# Reshaping a nanobody against a DUF1844 protein

The starting design is a 126-residue nanobody that rests its CDR1 and CDR3 loops on a mostly helical surface of a DUF1844 domain-containing protein from Nitrobacteraceae. Every structure and binding outcome here is computed, not measured.

Target: MKIFQGTSFSPQTIAIMTQALEQAVETLPEPVSSGTVQLLAKNIIDLAAQGDRDPERMKLLALLALQTKT

Starting nanobody: QVQLVESGGGLVQAGGSLRLSCAASGNIRFIDSMGWYRQTPGSQRELVATINDFDASDAGNTNYVDSVKGRFTISGDNAKNTVYLQMSSLKPEDTAVYYCNLSNVLLALINGGGYWGQGTQVTVSS

This is the structural model for those sequences.
């Protein structure tokens, strides 16, 4: 497990990120592996660290980034 | 918001048993781990037991502090979003406030502290 050093989010931001993760996972065929959930979470963390606070945009960009990985 | 409600604490004689429960509600998708910690006055909060991969497998992965191995068992009920701590062969040194903790995948990745309950007192008399 990687730890993102220097990253700190408010409880409200964590809630937004959780919503984005939940919605992203809901678009994928079941079962969704724990590895896939972790990759989506990492992508959402990166977006939030860049200042994104829109859960719909986080969802869409995290899913897009997942598709481009090999 | 995540809410954790502990129950099952109380007063018990040495050698006795208690079962603690912690029910989670609210925004509880993607739980990474739940667990029990304990604290006595003047000391740091100490890990007692954790259960990981709670949603990913039937049994999950469990971890215990050495002083409770063989005496305490952590288990989960995924349908109720509840974790239990079965405490057996209790000793006076187990006397503490027991706290439930919940971490999700995001909090685990950023090394966040997670969510805590209010605690339940366990007192073991000699």
């Amino acid at each position: 497990m990687k730890i993102f050093q220097g990253t700190s989010f408010s409880p409200q931001t964590i809630a937004i990120m959780t919503q984005a993760l939940e919605q992203a996972v809901e678009t994928l065929p079941e079962p969704v592996s724990s590895g896939t959930v972790q990759l989506l979470a990492k992508n959402i963390i990166d977006l939030a660290a860049q200042g994104d606070r829109d859960p719909e945009r986080m969802k869409l960009l995290a899913l897009l980034a997942l598709q481009t990985k090999t | 918001q995540v809410q954790l409600v502990e129950s099952g604490g109380g007063l018990v004689q040495a050698g006795g048993s208690l079962r603690l429960s912690c029910a989670a509600s609210g925004n509880i998708r993607f739980i990474d781990s739940m667990g029990w910690y304990r604290q006595t006055p003047g000391s740091q909060r100490e890990l007692v037991a954790t259960i990981n991969d709670f949603d990913a497998s039937d049994a999950g992965n469990t971890n215990y502090v050495d002083s409770v191995k063989g005496r305490f068992t952590i288990s989960g009920d995924n349908a109720k979003n509840t974790v239990y701590l079965q405490m057996s062969s209790l000793k006076p040194e187990d006397t503490a406030v027991y706290y439930c903790n919940l971490s999700n995948v995001l909090l685990a990745l950023i090394n966040g502290g997670g969510y805590w309950g209010q605690g339940t007192q366990v007192t073991v008399s000699s």

Numbering runs sequentially along each chain, with no antibody scheme, and all changes are to the binder. In CDR1, R29 forms salt bridges with the target's E22 and E26, while F30 covers target L21, E22, V25 and V37. In CDR3, L106 sits against target M17, T18, A41 and I45, and L109 against target F4, A41, K42 and I45. The binder's V105 meets target Q38, its L107 meets target I14, and its I110 meets target F9 and I45.

Each step is built on, and compared with, the best design so far.

1. Is F30->L + A108->Y + L109->T likely to gain or lose affinity? Prediction: likely to lose it. The binder's F30 and L109 both cover hydrophobic patches, while A108 only grazes target M1. The variant has no reliable pose. Smaller side chains may leave those patches underfilled, but the three changes cannot be separated.

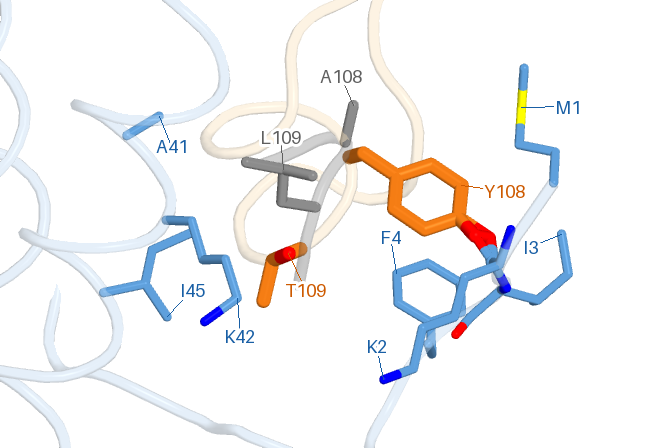
L109->T and A108->Y near target M1, F4, A41, K42 and I45, with old side chains gray, new ones orange and target residues blue. Dashes in these pictures mark polar contacts in a single prediction; the discussion ignores those that don't recur across predictions.

2. Does A56->T damage the interface? Prediction: no, binding likely holds. Neither side chain makes lasting contact with the target from this CDR2 position. With no gain, the starting design stays.

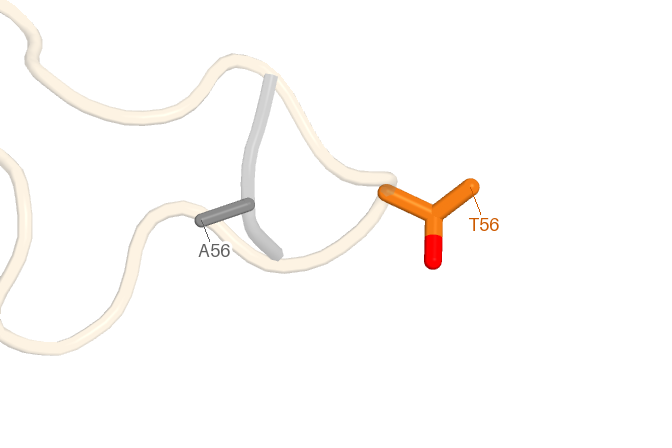
A56->T, with the old binder overlaid on the new pose and no target residue close enough to draw.

3. Does F30->I + L106->M + L109->I + I110->A improve binding? Prediction: no, it declines. All four binder positions pack against the target beforehand, and no dependable pose remains. Alanine probably cannot reach target F9 and I45 as isoleucine does, though any of the changes could contribute.

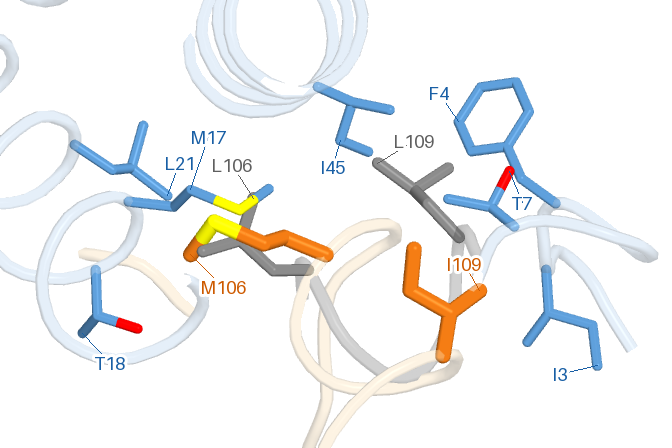
L106->M and L109->I near target F4, M17, T18, L21 and I45.

4. Is N52->D + L107->G + N111->G enhancing, neutral or detrimental? Prediction: detrimental. The binder's N52 has no stable contact and N111 only brushes target I3, but glycine at 107 removes the side chain lying on target I14. That loss, or a floppier CDR3, may explain why the pose becomes uncertain.

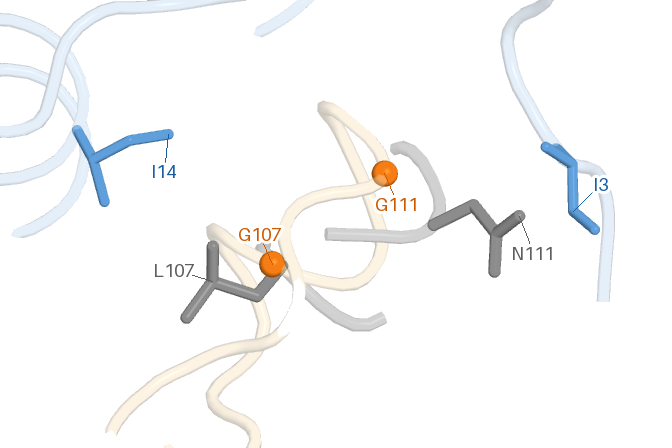
N111->G and L107->G, overlaid on the earlier pose, near target I3 and I14.

5. Is binding lost with D32->Y? Prediction: yes, it declines. The binder's D32, in CDR1, has no lasting contact with the target, yet the tyrosine variant cannot be placed confidently. The contacts do not explain this.

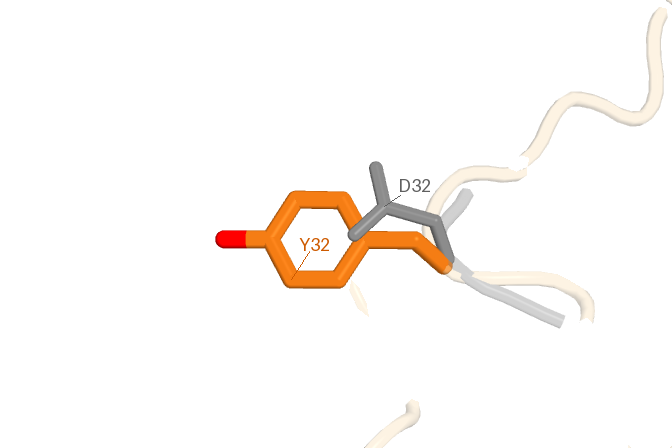
D32->Y, overlaid on the earlier pose, with no target residue close enough to draw.

6. True or false: the A56->S variant binds less tightly. Prediction: false, binding is roughly equal. Like threonine, serine stays clear of the target, so this position seems to tolerate small side chains. The starting design remains the best so far.

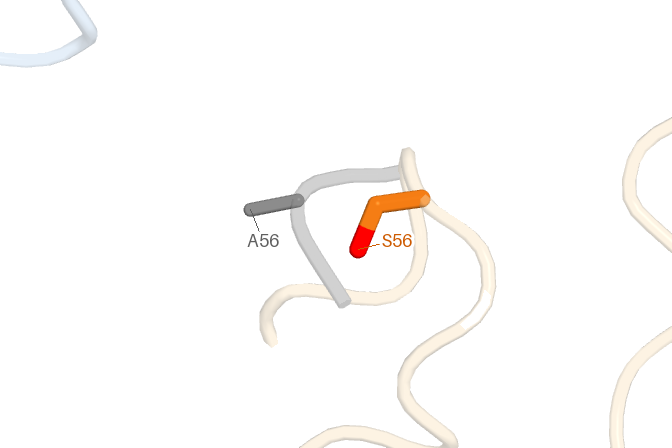
A56->S, with the old binder overlaid on the new pose and no target residue close enough to draw.

7. Is F30->I alone likely to gain or lose affinity? Prediction: neither, it probably holds. Isoleucine covers the same target residues, L21, E22, V25 and V37, suggesting that this patch does not need an aromatic ring. The binder's R29 trades its salt bridge with target E26 for one with target E30 and reaches V25, while the binder's L106 loses target T18 and A41. The change is not kept.

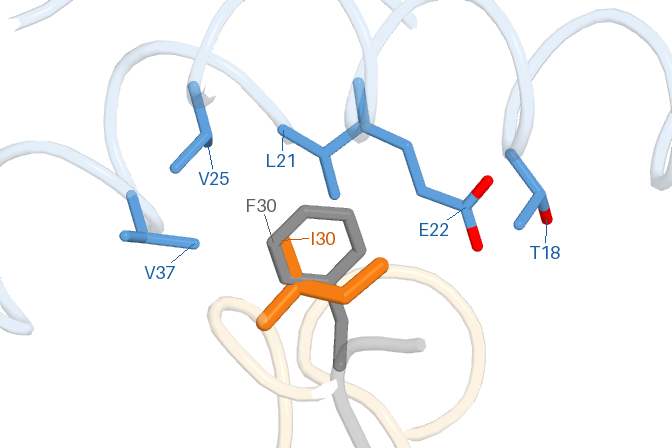
F30->I among target T18, L21, E22, V25 and V37.

8. Does N27->W + N104->Q + L106->W harm the interface? Prediction: yes, binding likely suffers. Both binder asparagines lie at the margin, N27 by target A15 and E22 and N104 by target T18. Tryptophan may be too large for the space L106 fills between the target's helices, but there is no trustworthy pose to check.

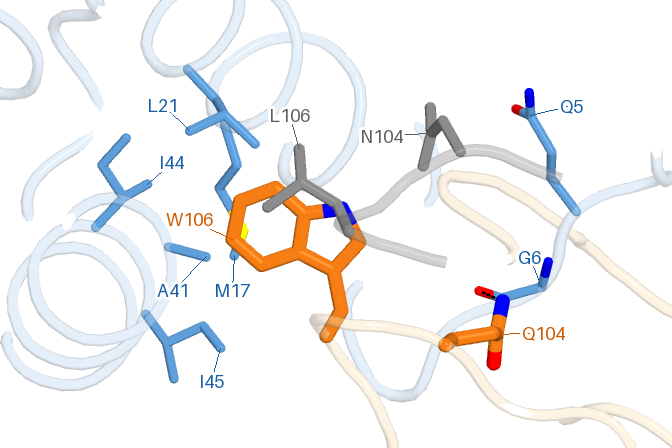
L106->W and N104->Q, with target M17, L21, A41, I44 and I45.

9. Does N104->S + L106->Y + A108->M + I110->S bind better? Prediction: no, binding declines. Hydroxyl-bearing side chains replace the binder's L106 and I110, which both rest on target I45. Burying polar groups on such a greasy surface may be costly, though the pose is unresolved and the two peripheral changes could matter too.

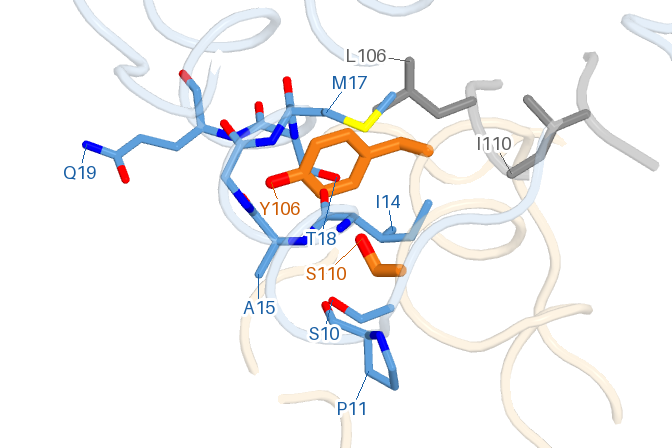
L106->Y and I110->S, overlaid on the earlier pose, near target I14, M17 and T18.

10. How does N27->L + L107->I + L109->K + I110->V affect affinity? Prediction: it is detrimental. No convincing pose emerges. One suspect is the lysine, which brings positive charge to where the binder's L109 packs against target K42 and its hydrophobic neighbors. Valine also shortens the side chain facing target F9.

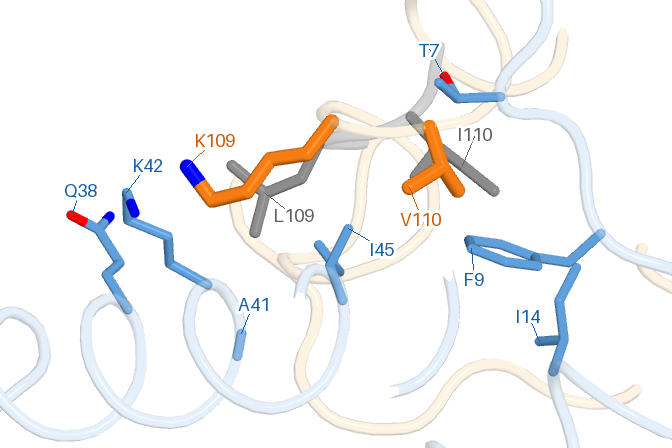
I110->V and L109->K near target F9, I14, A41, K42 and I45.

11. Is binding lost with L106->F? Prediction: no, it is preserved. The ring keeps leucine's contacts and adds target L21 and I44. Elsewhere, the binder's F30 gains target T18 but loses V37, its V105 gains target A41, and its R29 loses the bridge to target E26. These shifts may cancel out, and the change is not kept.

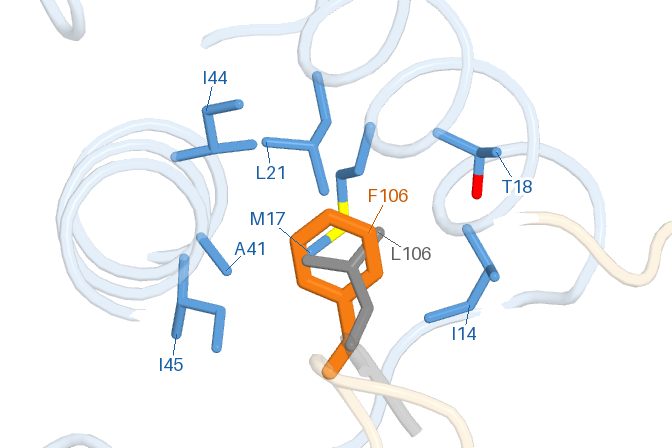
L106->F among target M17, T18, L21, A41, I44 and I45.

12. True or false: the L106->I variant binds less tightly. Prediction: false, it binds more tightly. Isoleucine keeps target M17, A41 and I45 and exchanges T18 for L21, while the binder's N104 gains a hydrogen bond to target T18. Phenylalanine also reached L21 without benefit, so the branched shape may simply fit better. This becomes the best design so far.

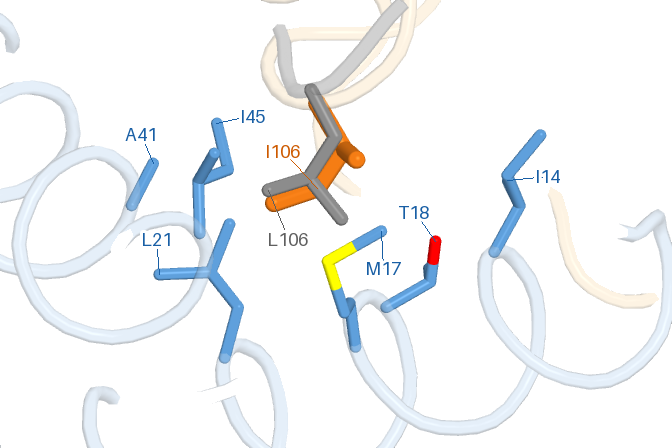
L106->I among target M17, T18, L21, A41 and I45.

13. Should R29->Q + F30->I + V105->Y gain or lose affinity? Prediction: it likely loses affinity. Glutamine cannot keep R29's salt bridge to target E26, and tyrosine adds bulk where V105 now meets target V37. The pose becomes unreliable. Since F30->I was tolerated alone on the starting design, the other two changes are likelier causes.

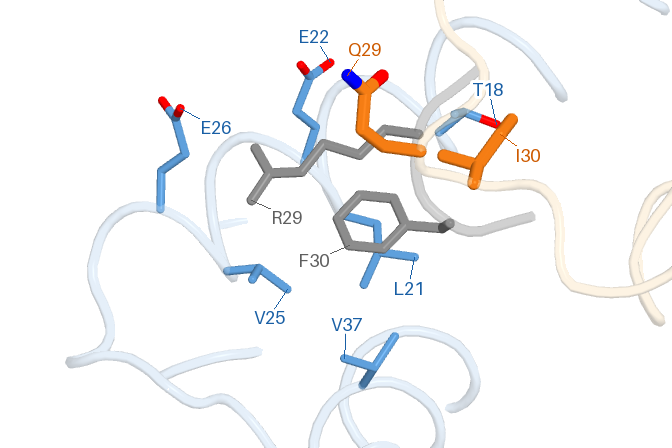
F30->I and R29->Q, overlaid on the earlier pose, near target L21, E22, V25, E26 and V37.

14. Does S33->K + N52->P + S57->G + G112->D damage the interface? Prediction: no, it likely benefits binding. None of these binder positions held a contact before, and only D112 now skims the target, at I14. The binder's R29 regains a salt bridge with target E22, while its N104 loses the hydrogen bond to target T18. The contacts explain little, and altered loop shape is only a guess. All four changes carry forward.

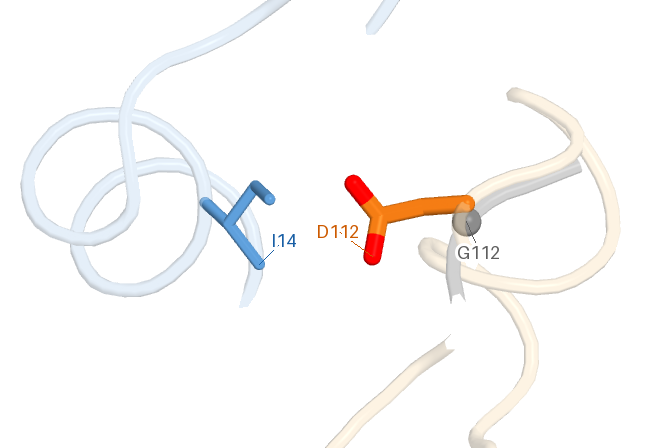
G112->D beside target I14.

15. On this new background, does D32->Y improve binding? Prediction: no, it declines again. Tyrosine makes only a glancing contact with target Q38, where aspartate had none. Two setbacks suggest that the binder's D32 helps indirectly, perhaps by supporting CDR1, or that the ring is unwelcome here.

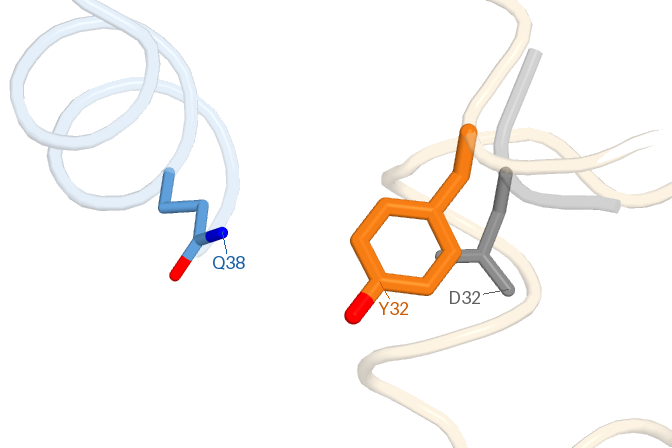
D32->Y beside target Q38.

16. Is N111->G enhancing, neutral or detrimental? Prediction: neutral. At this point neither asparagine nor glycine holds a contact with the target, so the side chain appears dispensable. The design from step 14 stays.

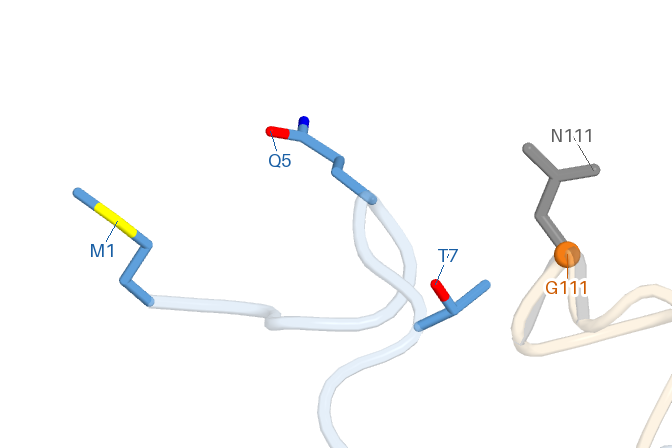
N111->G near target M1, Q5 and T7.

17. Is binding lost with R29->T + L107->Y + L109->I + D112->Y? Prediction: yes, it declines sharply. The binder loses the charge that pairs with target E22, alters its packing on target A41, K42 and I45, and gains two large rings at positions beside target I14. Crowding is plausible, but with no credible pose the cause stays open.

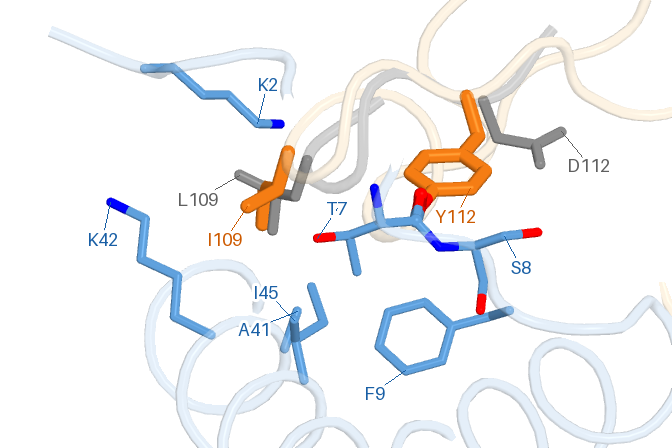
L109->I and D112->Y near target F9, A41, K42 and I45.

18. True or false: the S103->V + L107->Q + N111->G variant binds less tightly. Prediction: false, it binds more tightly. Glutamine still lies on target I14, so that contact can accept a polar-tipped side chain. Binder positions 103 and 111 remain off the interface. The binder's N104 recovers its hydrogen bond to target T18, while its R29 loses the bridge to target E22. N111->G was neutral alone, which points to the other changes or to the combination. All three are kept.

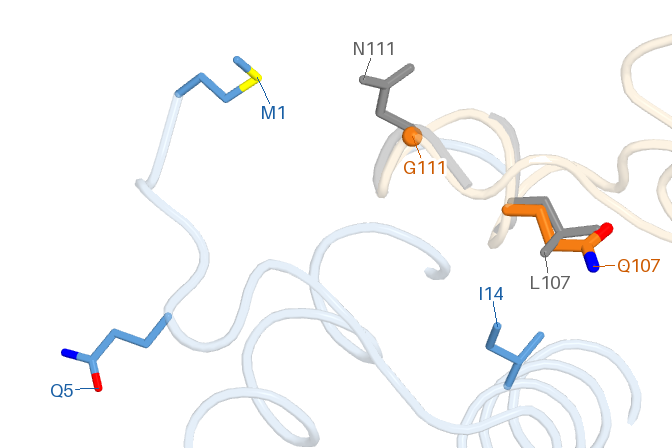
L107->Q and N111->G near target M1, Q5 and I14.

19. Is F30->Q + I106->F + D112->E + Y115->W likely to gain or lose affinity? Prediction: likely to lose it, by a wide margin. Glutamine puts a polar group on the patch around target L21, V25 and V37, and phenylalanine replaces the isoleucine favored in step 12. The other two changes enlarge binder side chains beside target I14. No firm pose remains, and no single change can be blamed.

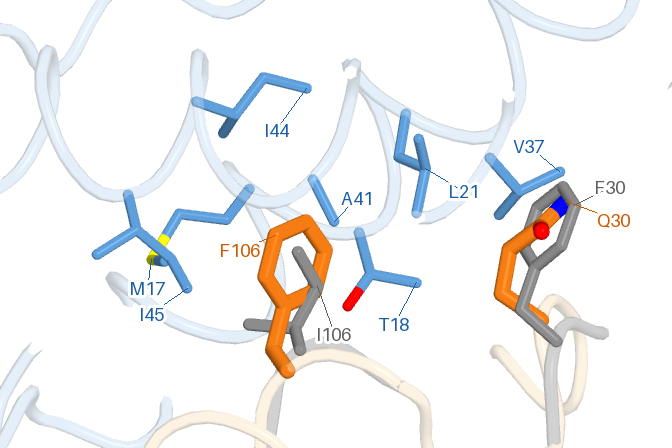
I106->F and F30->Q near target M17, L21, V37, A41 and I45.

The best design overall comes from step 18 and carries S33->K + N52->P + S57->G + S103->V + L106->I + L107->Q + N111->G + G112->D. It is predicted to bind far better than the start, with moderate confidence in the modelled interface.

Final nanobody: QVQLVESGGGLVQAGGSLRLSCAASGNIRFIDKMGWYRQTPGSQRELVATIPDFDAGDAGNTNYVDSVKGRFTISGDNAKNTVYLQMSSLKPEDTAVYYCNLVNVIQALIGDGGYWGQGTQVTVSS

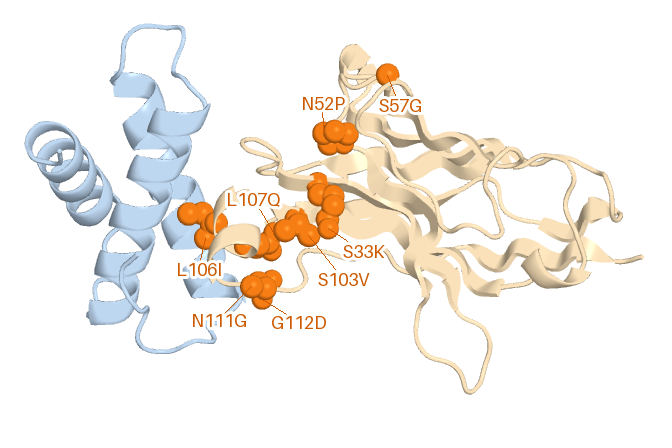
The whole final complex, with the target pale blue, the binder pale orange and side chains that differ from the start as orange spheres.

For this target, the predictions favor a hydrophobic core at binder positions 30, 106, 109 and 110. Position 30 takes phenylalanine or isoleucine over target L21, E22, V25 and V37. Position 106 does best with isoleucine, against target M17, L21, A41 and I45. L109 covers target A41, K42 and I45, and I110 covers target F9, I14 and I45. Every variant replacing either fared worse, though always with other changes alongside.

The rim can be polar: the binder's N104 hydrogen-bonds to target T18, and its Q107 and D112 rest on target I14. R29's salt bridges come and go and are absent from the final interface, although both variants that replaced it declined.

The predictions argue against tyrosine at binder position 32 and, less directly because those changes came in groups, against polar, charged or much smaller side chains in the core.